# Minibinder swaps against a CENP-V/GFA domain-containing protein

The target is a CENP-V/GFA domain-containing protein from Pseudomonadota.

Target sequence: MKVTGKCLCEQVRYQINGPLHNASHCHCSMCRRQHGSAFATYASVTPSNFTWLSGSELVECYETANGGGWCFCRVCGATLAGMDNGQITSITLGTVEGDPGITPQYHIFVDSKASWYTISDKLVQYSQRKPDTPSDH

Starting binder: NLSPEVQAAQAINAYVAGMKRAARQGDRAELLRLIAEQEREFADSPLFLARRPSHRELGERLLRQVERVQRARRRQQ

This is the structural model for those sequences.
């Protein structure tokens, strides 16, 4: 499986060689502020499957105190990916070209939802992070 | 099993990451070494030659960052 994405100015491009997981809408305040939106929609990626195909020179990463962060294009500002401990662990679905092979499965951090936004889909809503679930395969 | 394009990108990305680290550390000698080494290693790589910003432009930006870091250190003394 191959998924590609790009920033708004198209100078930063990435490729993912493998499936995406855990696609969700995150309503936490950091996601809202980083993406400038009512929530962020992202999916998890295995770090070793992710590659900046071109434009890595333009990638800047903002790191929070707890070791998490986001990477964005310094030219156009588009947020492309999330990171943890220096590795890319998620991508912003809005930057994917075409079909990512997954759709959002739930909302998280709904306790932090923007007061001016109303969720209208039927996806499961978690007040905080999704609870660890036993892998039942 | 990665495509040649992905493998080439990963190799170039390692140098880009190293250059950015050297610039943040104010290490002009290491930055210059990496710039020269990457140019030699990828002289015939279409992916490298198509970079935007160019290798020259990236190097110039990071060298200006080195100067800013070194000036900040002198002001601390």
């Amino acid at each position: 499986m191959k998924v590609t994405g790009k920033c708004l100015c198209e100078q930063v491009r990435y490729q993912i060689n493998g499936p995406l997981h855990n696609a969700s809408h995150c309503h936490c305040s950091m996601c809202r502020r980083q993406h400038g939106s009512a929530f962020a929609t992202y999916a998890s990626v295995t770090p070793s499957n992710f590659t900046w195909l071109s434009g890595s020179e333009l990638v800047e990463c903002y790191e929070t105190a707890n070791g998490g962060g986001w990477c964005f294009c310094r030219v156009c500002g588009a947020t492309l990916a999330g990171m943890d401990n220096g590795q890319i662990t998620s991508i912003t679905l809005g930057t994917v070209e075409g079909d990512p092979g997954i759709t959002p499965q739930y909302h998280i951090f709904v306790d932090s939802k923007a007061s001016w936004y109303t969720i209208s889909d039927k996806l499961v809503q978690y007040s905080q992070r999704k609870p660890d679930t036993p892998s039942d395969h | 099993n990665l495509s040649p394009e992905v493998q080439a990108a990963q190799a170039i990305n390692a140098y880009v990451a190293g250059m950015k680290r050297a610039a943040r550390q104010g290490d002009r000698a290491e930055l210059l070494r990496l710039i020269a080494e990457q140019e030699r290693e990828f002289a015939d790589s279409p992916l490298f030659l198509a970079r935007r910003p160019s290798h020259r432009e990236l190097g110039e930006r990071l060298l200006r960052q080195v100067e800013r870091v070194q000036r900040a250190r002198r002001r601390q003394q």

All structures here are computer models, and all binding effects are predicted from them rather than measured.

## L to F at position 58

Q: What happens when the binder's third helix takes L to F at position 58?

A: The swap is predicted to be strongly beneficial, and this mutant becomes the current lead. Both side chains rest against the target's E57, but the ring may offer a broader surface to the glutamate's carbon stem. The binder's V16 also gains contact with the target's S56.

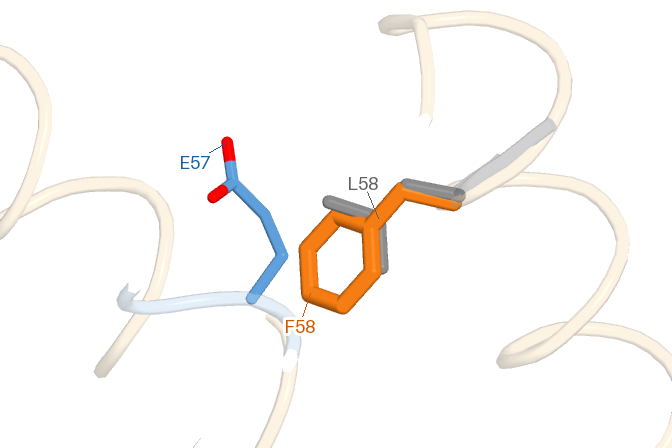
L to F at position 58 beside target E57, with the old side chain gray, the new one orange and target residues blue. Here and below, any dashes link polar atoms that lie close in one sampled model; the text counts only contacts that most of the models share.

## E to F at position 5, R to E at position 61

Q: How does the current lead take E to F at position 5 with R to E at position 61?

A: This mutant is expected to be a much weaker binder. It has no reliable modelled placement. The binder's E5 has no consistent contact, but its R61, in helix 3, hydrogen-bonds to the target's E57 backbone, forms a salt bridge with E60 and lies against the like-charged R74. A glutamate could be repelled by those two acids, though either swap may be responsible.

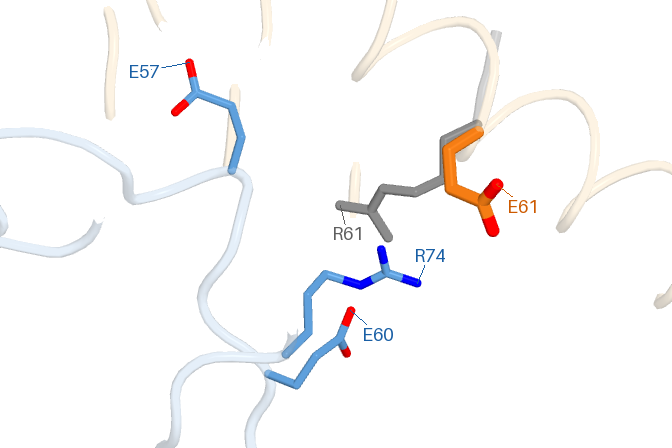
R to E at position 61, overlaid on the earlier pose, with target E57, E60 and R74.

## L to H at position 2, A to S at position 9

Q: What about L to H at position 2, in a loop, with A to S at position 9, in helix 1?

A: The pair is predicted to be strongly deleterious. In the current lead, L2 touches the target's N17 and A9 sits against its L53. The mutant cannot be placed with confidence, perhaps because both nonpolar side chains turn polar.

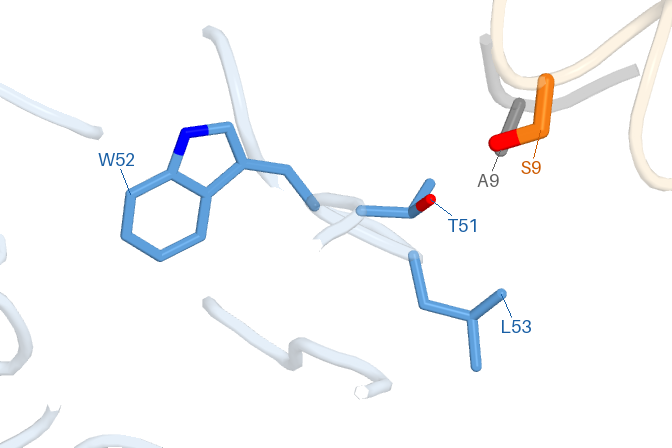
A to S at position 9, overlaid on the earlier pose, with target T51, W52 and L53.

## R to N at position 61

Q: What does R to N at position 61 do alone?

A: A weaker binder is expected. The arginine's contacts with the target's E57, E60 and R74 disappear, and asparagine makes no lasting replacements. It is probably too short to reach, and it lacks the positive charge.

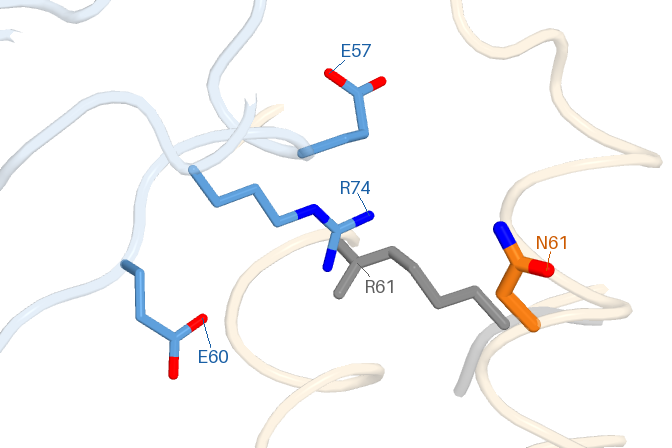
R to N at position 61, with target E57, E60 and R74.

## V to Y at position 6, Q to D at position 10

Q: How does helix 1 respond to V to Y at position 6 and Q to D at position 10?

A: The predicted effect is strongly deleterious. Both original residues lie against the target's strand residue T51, and the binder's Q10 also hydrogen-bonds to it. No dependable pose emerges for the mutant. Tyrosine may crowd the strand, or aspartate may fall short of it.

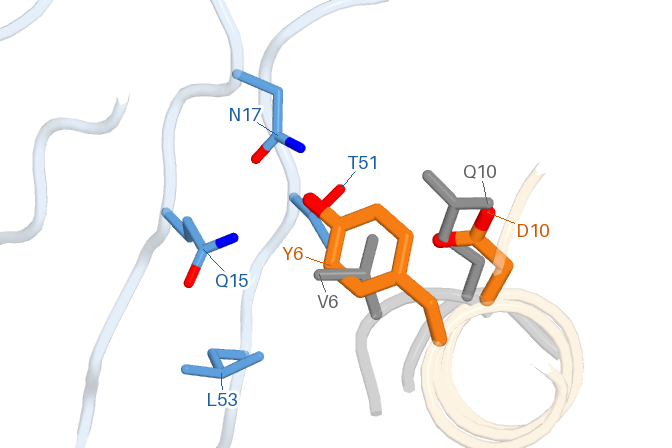
V to Y at position 6 and Q to D at position 10, overlaid on the earlier pose, with target Q15, N17, T51 and L53.

## L to N at position 2, V to Q at position 16

Q: What follows from two amides, L to N at position 2 and V to Q at position 16?

A: The mutant is expected to be a far weaker binder. In helix 1, V16 rests on the target's S56 and E57, whereas Q16 hydrogen-bonds to S56 and the E57 backbone while still touching E57. However, the binder's N2 only grazes the target's N17, and its R61 loses the salt bridge to E60. Extra hydrogen bonds need not improve a design, possibly because polar groups must shed water to form them.

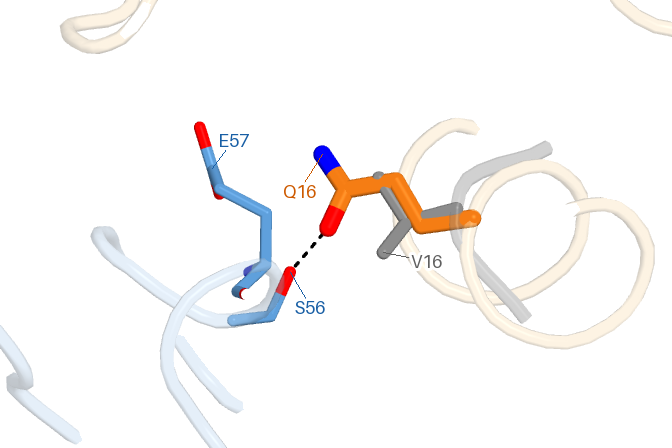
V to Q at position 16, with target S56 and E57.

## V to Y at position 6, R to L at position 61

Q: Suppose V to Y at position 6 comes with R to L at position 61?

A: This combination is predicted to be strongly deleterious. Its placement is uncertain. A bulky ring replaces the valine beside the target's T51, and leucine cannot reproduce arginine's polar links to the target's E57 and E60. Either could account for the result.

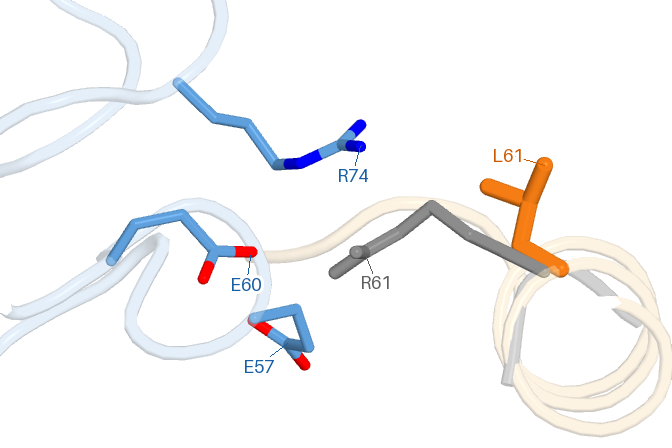
R to L at position 61, overlaid on the earlier pose, with target E57, E60 and R74.

## E to N at position 5

Q: What is the effect of E to N at position 5, early in helix 1?

A: A much weaker binder is expected. The mutant has no convincing pose, and the contacts do not explain why. The binder's E5 touches the target's L53 in the starting design but holds no consistent contact in the current lead.

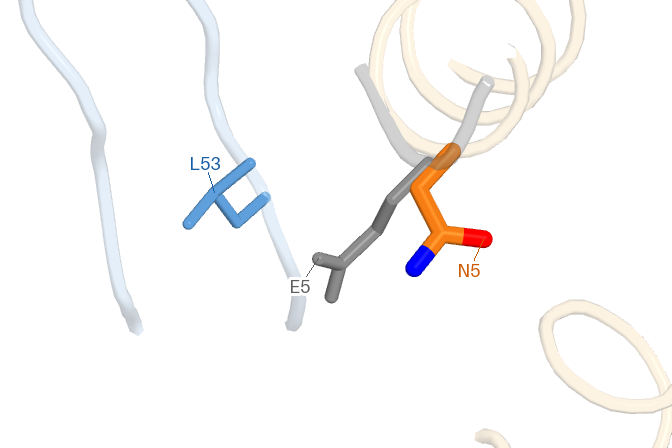
E to N at position 5, with target L53.

## R to K at position 51, R to F at position 61

Q: How does helix 3 fare with R to K at position 51 and R to F at position 61?

A: The swaps are predicted to be strongly deleterious together. The binder's R51 leans on the target's E57 and forms a salt bridge with it. Lysine keeps that charge, but phenylalanine removes the one facing the target's E60. With no reliable pose, neither swap can be singled out.

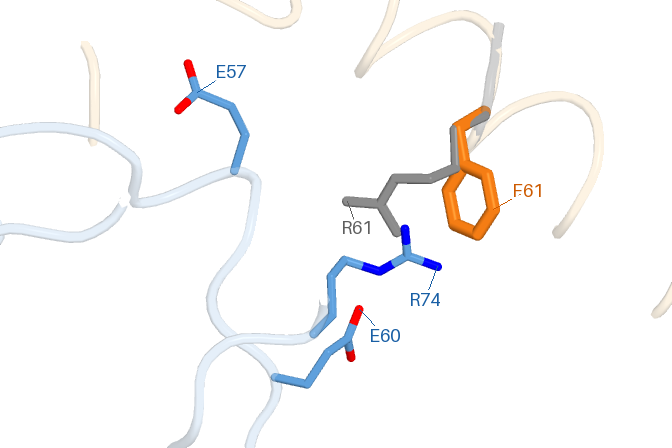
R to F at position 61, overlaid on the earlier pose, with target E57, E60 and R74.

## E to M at position 5, R to Y at position 52

Q: And E to M at position 5 with R to Y at position 52?

A: The mutant is expected to be a far weaker binder. Its position on the target is unresolved. The binder's E5 has no regular partner, and its R52, in helix 3, only brushes the target's Q11 and L58, so contacts offer little explanation.

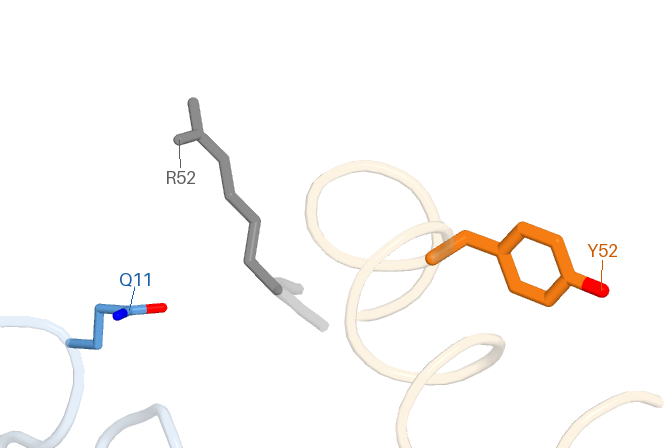
R to Y at position 52, overlaid on the earlier pose, with target Q11.

## Q to R at position 10, Q to M at position 38

Q: What comes of Q to R at position 10 and Q to M at position 38?

A: The pair is predicted to be beneficial, and both swaps enter the current lead. The binder's R10 keeps the hydrogen bond to the target's T51 and adds one to the S48 backbone, although R51 no longer leans on the target's E57. Position 38, in helix 2, makes no sustained contact either way. Arginine's reach is a plausible explanation, but neither swap is tested alone.

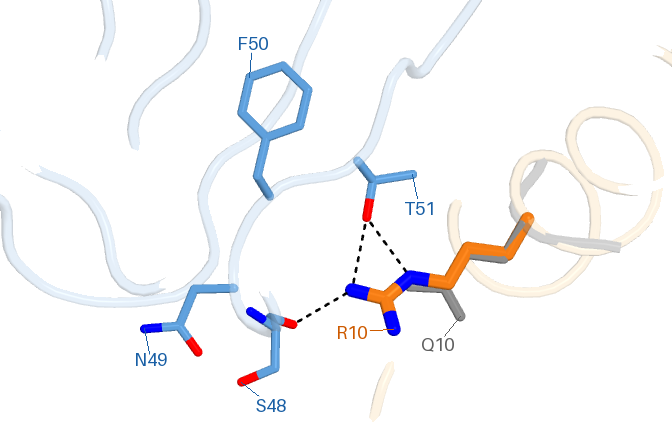
Q to R at position 10, with target S48, N49, F50 and T51.

## F to H at position 58, R to Q at position 61

Q: Where do F to H at position 58 and R to Q at position 61 take the design?

A: They give what is expected to be a much weaker binder. Histidine still rests on the target's E57, but with a smaller, more polar ring. Glutamine hydrogen-bonds to the target's R74 while giving up the links to E57 and E60, and the binder's V16 loses touch with S56. One new bond apparently cannot offset these changes.

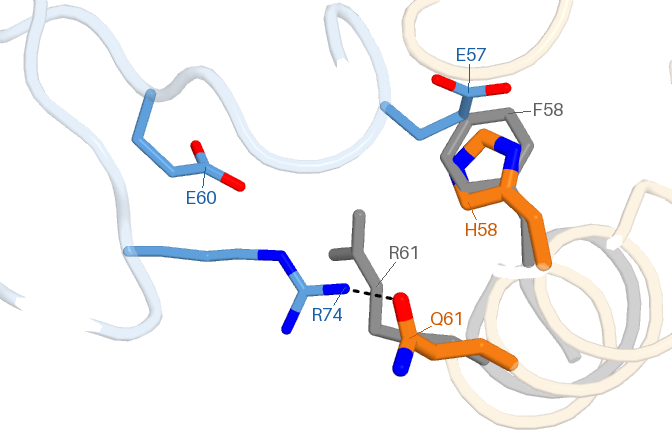
R to Q at position 61 and F to H at position 58, with target E57, E60 and R74.

## V to G at position 6, F to Y at position 58

Q: What happens with V to G at position 6 and F to Y at position 58?

A: The prediction is strongly deleterious. The mutant cannot be positioned reliably. Glycine removes the side chain facing the target's T51 and may loosen helix 1, while tyrosine adds a hydroxyl to the ring beside the target's E57.

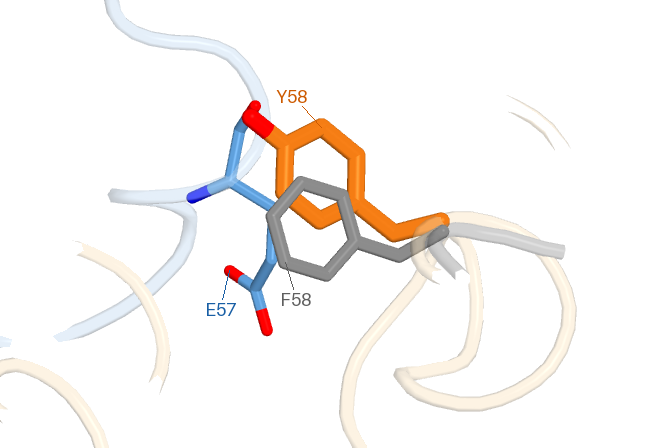
F to Y at position 58, overlaid on the earlier pose, with target E57.

## V to T at position 6, F to R at position 58

Q: How about V to T at position 6 with F to R at position 58?

A: A far weaker binder is expected. Threonine resembles valine in shape, and arginine could in principle pair with the target's E57, yet no trustworthy pose results. The nonpolar surface against the target's T51, E57 or both may matter more than opposite charges.

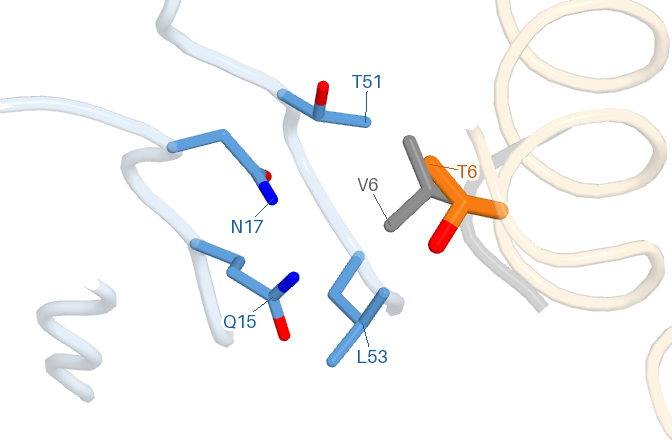
V to T at position 6, overlaid on the earlier pose, with target Q15, N17, T51 and L53.

## V to N at position 16, R to L at position 51

Q: What do V to N at position 16 and R to L at position 51 bring?

A: Together they are predicted to be strongly deleterious. The binder's N16 trades packing on the target's S56 and E57 for a hydrogen bond to S56. Leucine gives up R51's hydrogen bond to S56 and salt bridge to E57, only skimming the target's S54, G55 and E57.

The binder's own S54 gains a hydrogen bond to E57, but its K20 loses hold of the target's S56 and E57, and its E5 leaves the target's L53. The losses seem to spread beyond the swapped sites.

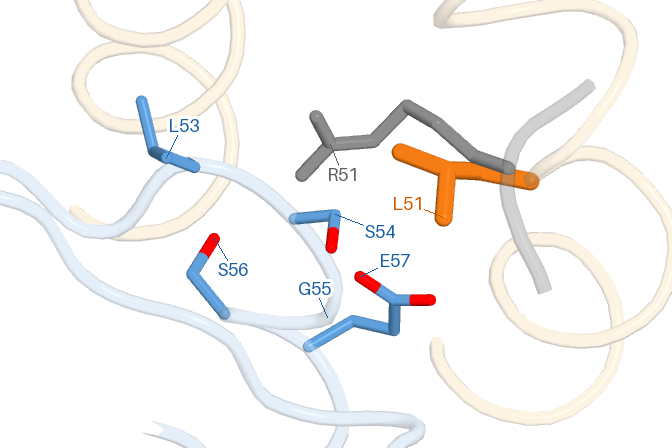
R to L at position 51, with target L53, S54, G55, S56 and E57.

## K to R at position 20, L to A at position 47

Q: What results from K to R at position 20, in helix 1, and L to A at position 47, in helix 3?

A: This mutant is expected to be a stronger binder and becomes the current lead. Arginine keeps lysine's hydrogen bonds to the target's S56 and V59 backbone, though not its packing on E57. Position 47 has no persistent contact before or after.

The binder's R51 exchanges its bond to the target's S56 for one to Q11 and settles against G55, while the binder's S54 hydrogen-bonds to E57. Its V16 and P53 lose contact with the target's S56 and E57, respectively. This rearrangement may explain the gain, and either swap could drive it.

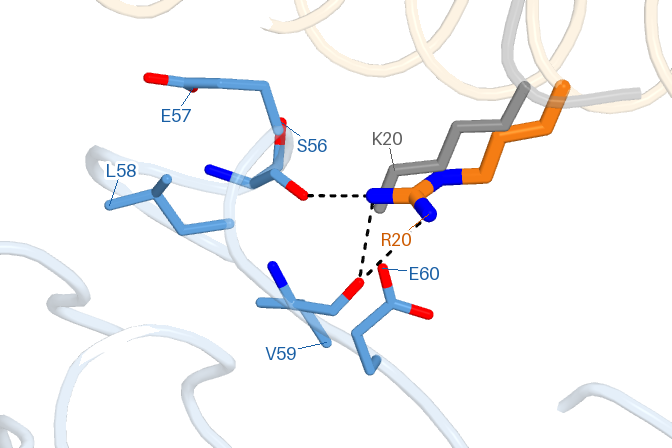
K to R at position 20, with target S56, E57, L58, V59 and E60.

## R to F at position 51, R to K at position 61

Q: How does the current lead respond to R to F at position 51 and R to K at position 61?

A: The pair is predicted to be deleterious. Phenylalanine lies against the target's Q11, S54 and G55 but loses the hydrogen bond to Q11 and the salt bridge to E57. Lysine forms a salt bridge with the target's E60, which R61 lacks in this lead, but drops the E57 backbone bond and the packing on R74. Keeping E57 engaged may matter more than reaching E60.

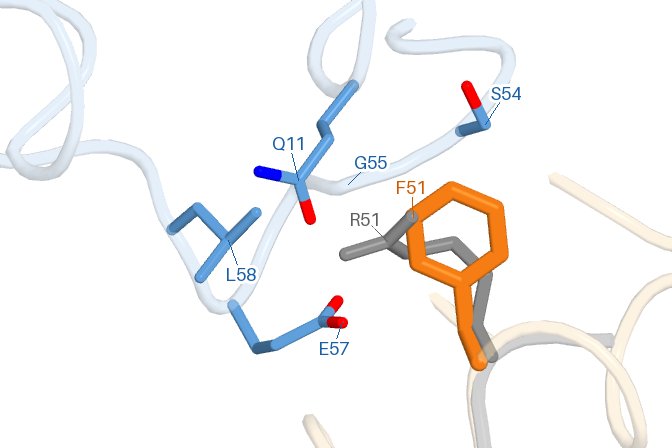
R to F at position 51, with target Q11, S54, G55, E57 and L58.

## What this target wants

The best design carries Q to R at position 10, K to R at position 20, Q to M at position 38, L to A at position 47 and L to F at position 58. It has a confidently modelled interface and is expected to be a much stronger binder than the start.

Final binder: NLSPEVQAARAINAYVAGMRRAARQGDRAELLRLIAEMEREFADSPAFLARRPSHREFGERLLRQVERVQRARRRQQ

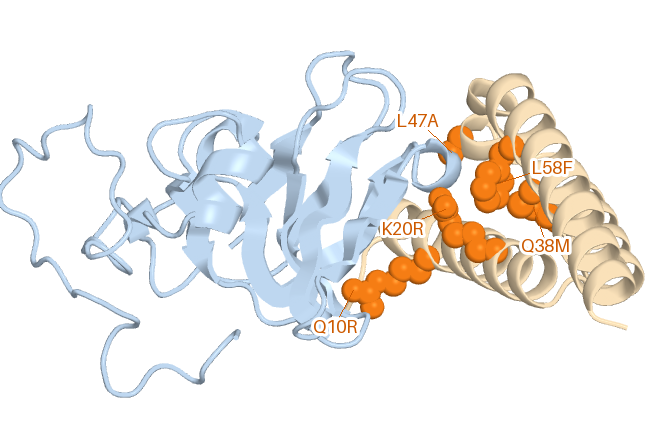
The final complex, with the target pale blue, the binder pale orange and side chains that differ from the start as orange spheres.

Along helix 1, the predictions favor compact nonpolar V6, A9 and V16 against the target's T51, L53 and E57, respectively, with E5 retained beside L53. They also favor hydrogen bonds to the target's backbone: the binder's R10 reaches S48, N13 reaches W52, and R20 reaches S56 and V59.

In helix 3, they favor surrounding the target's E57 with a salt bridge from R51, a hydrogen bond from the binder's S54, packing from H55 and the nonpolar F58 ring, and a backbone bond from R61.

The predictions disfavor replacing R51, R61 or E5, changing the size or polarity of V6, and putting polar side chains at binder positions 2, 9, 16 or 58. Most of that evidence comes from paired swaps, so it is firmest for the single changes at positions 5, 58 and 61.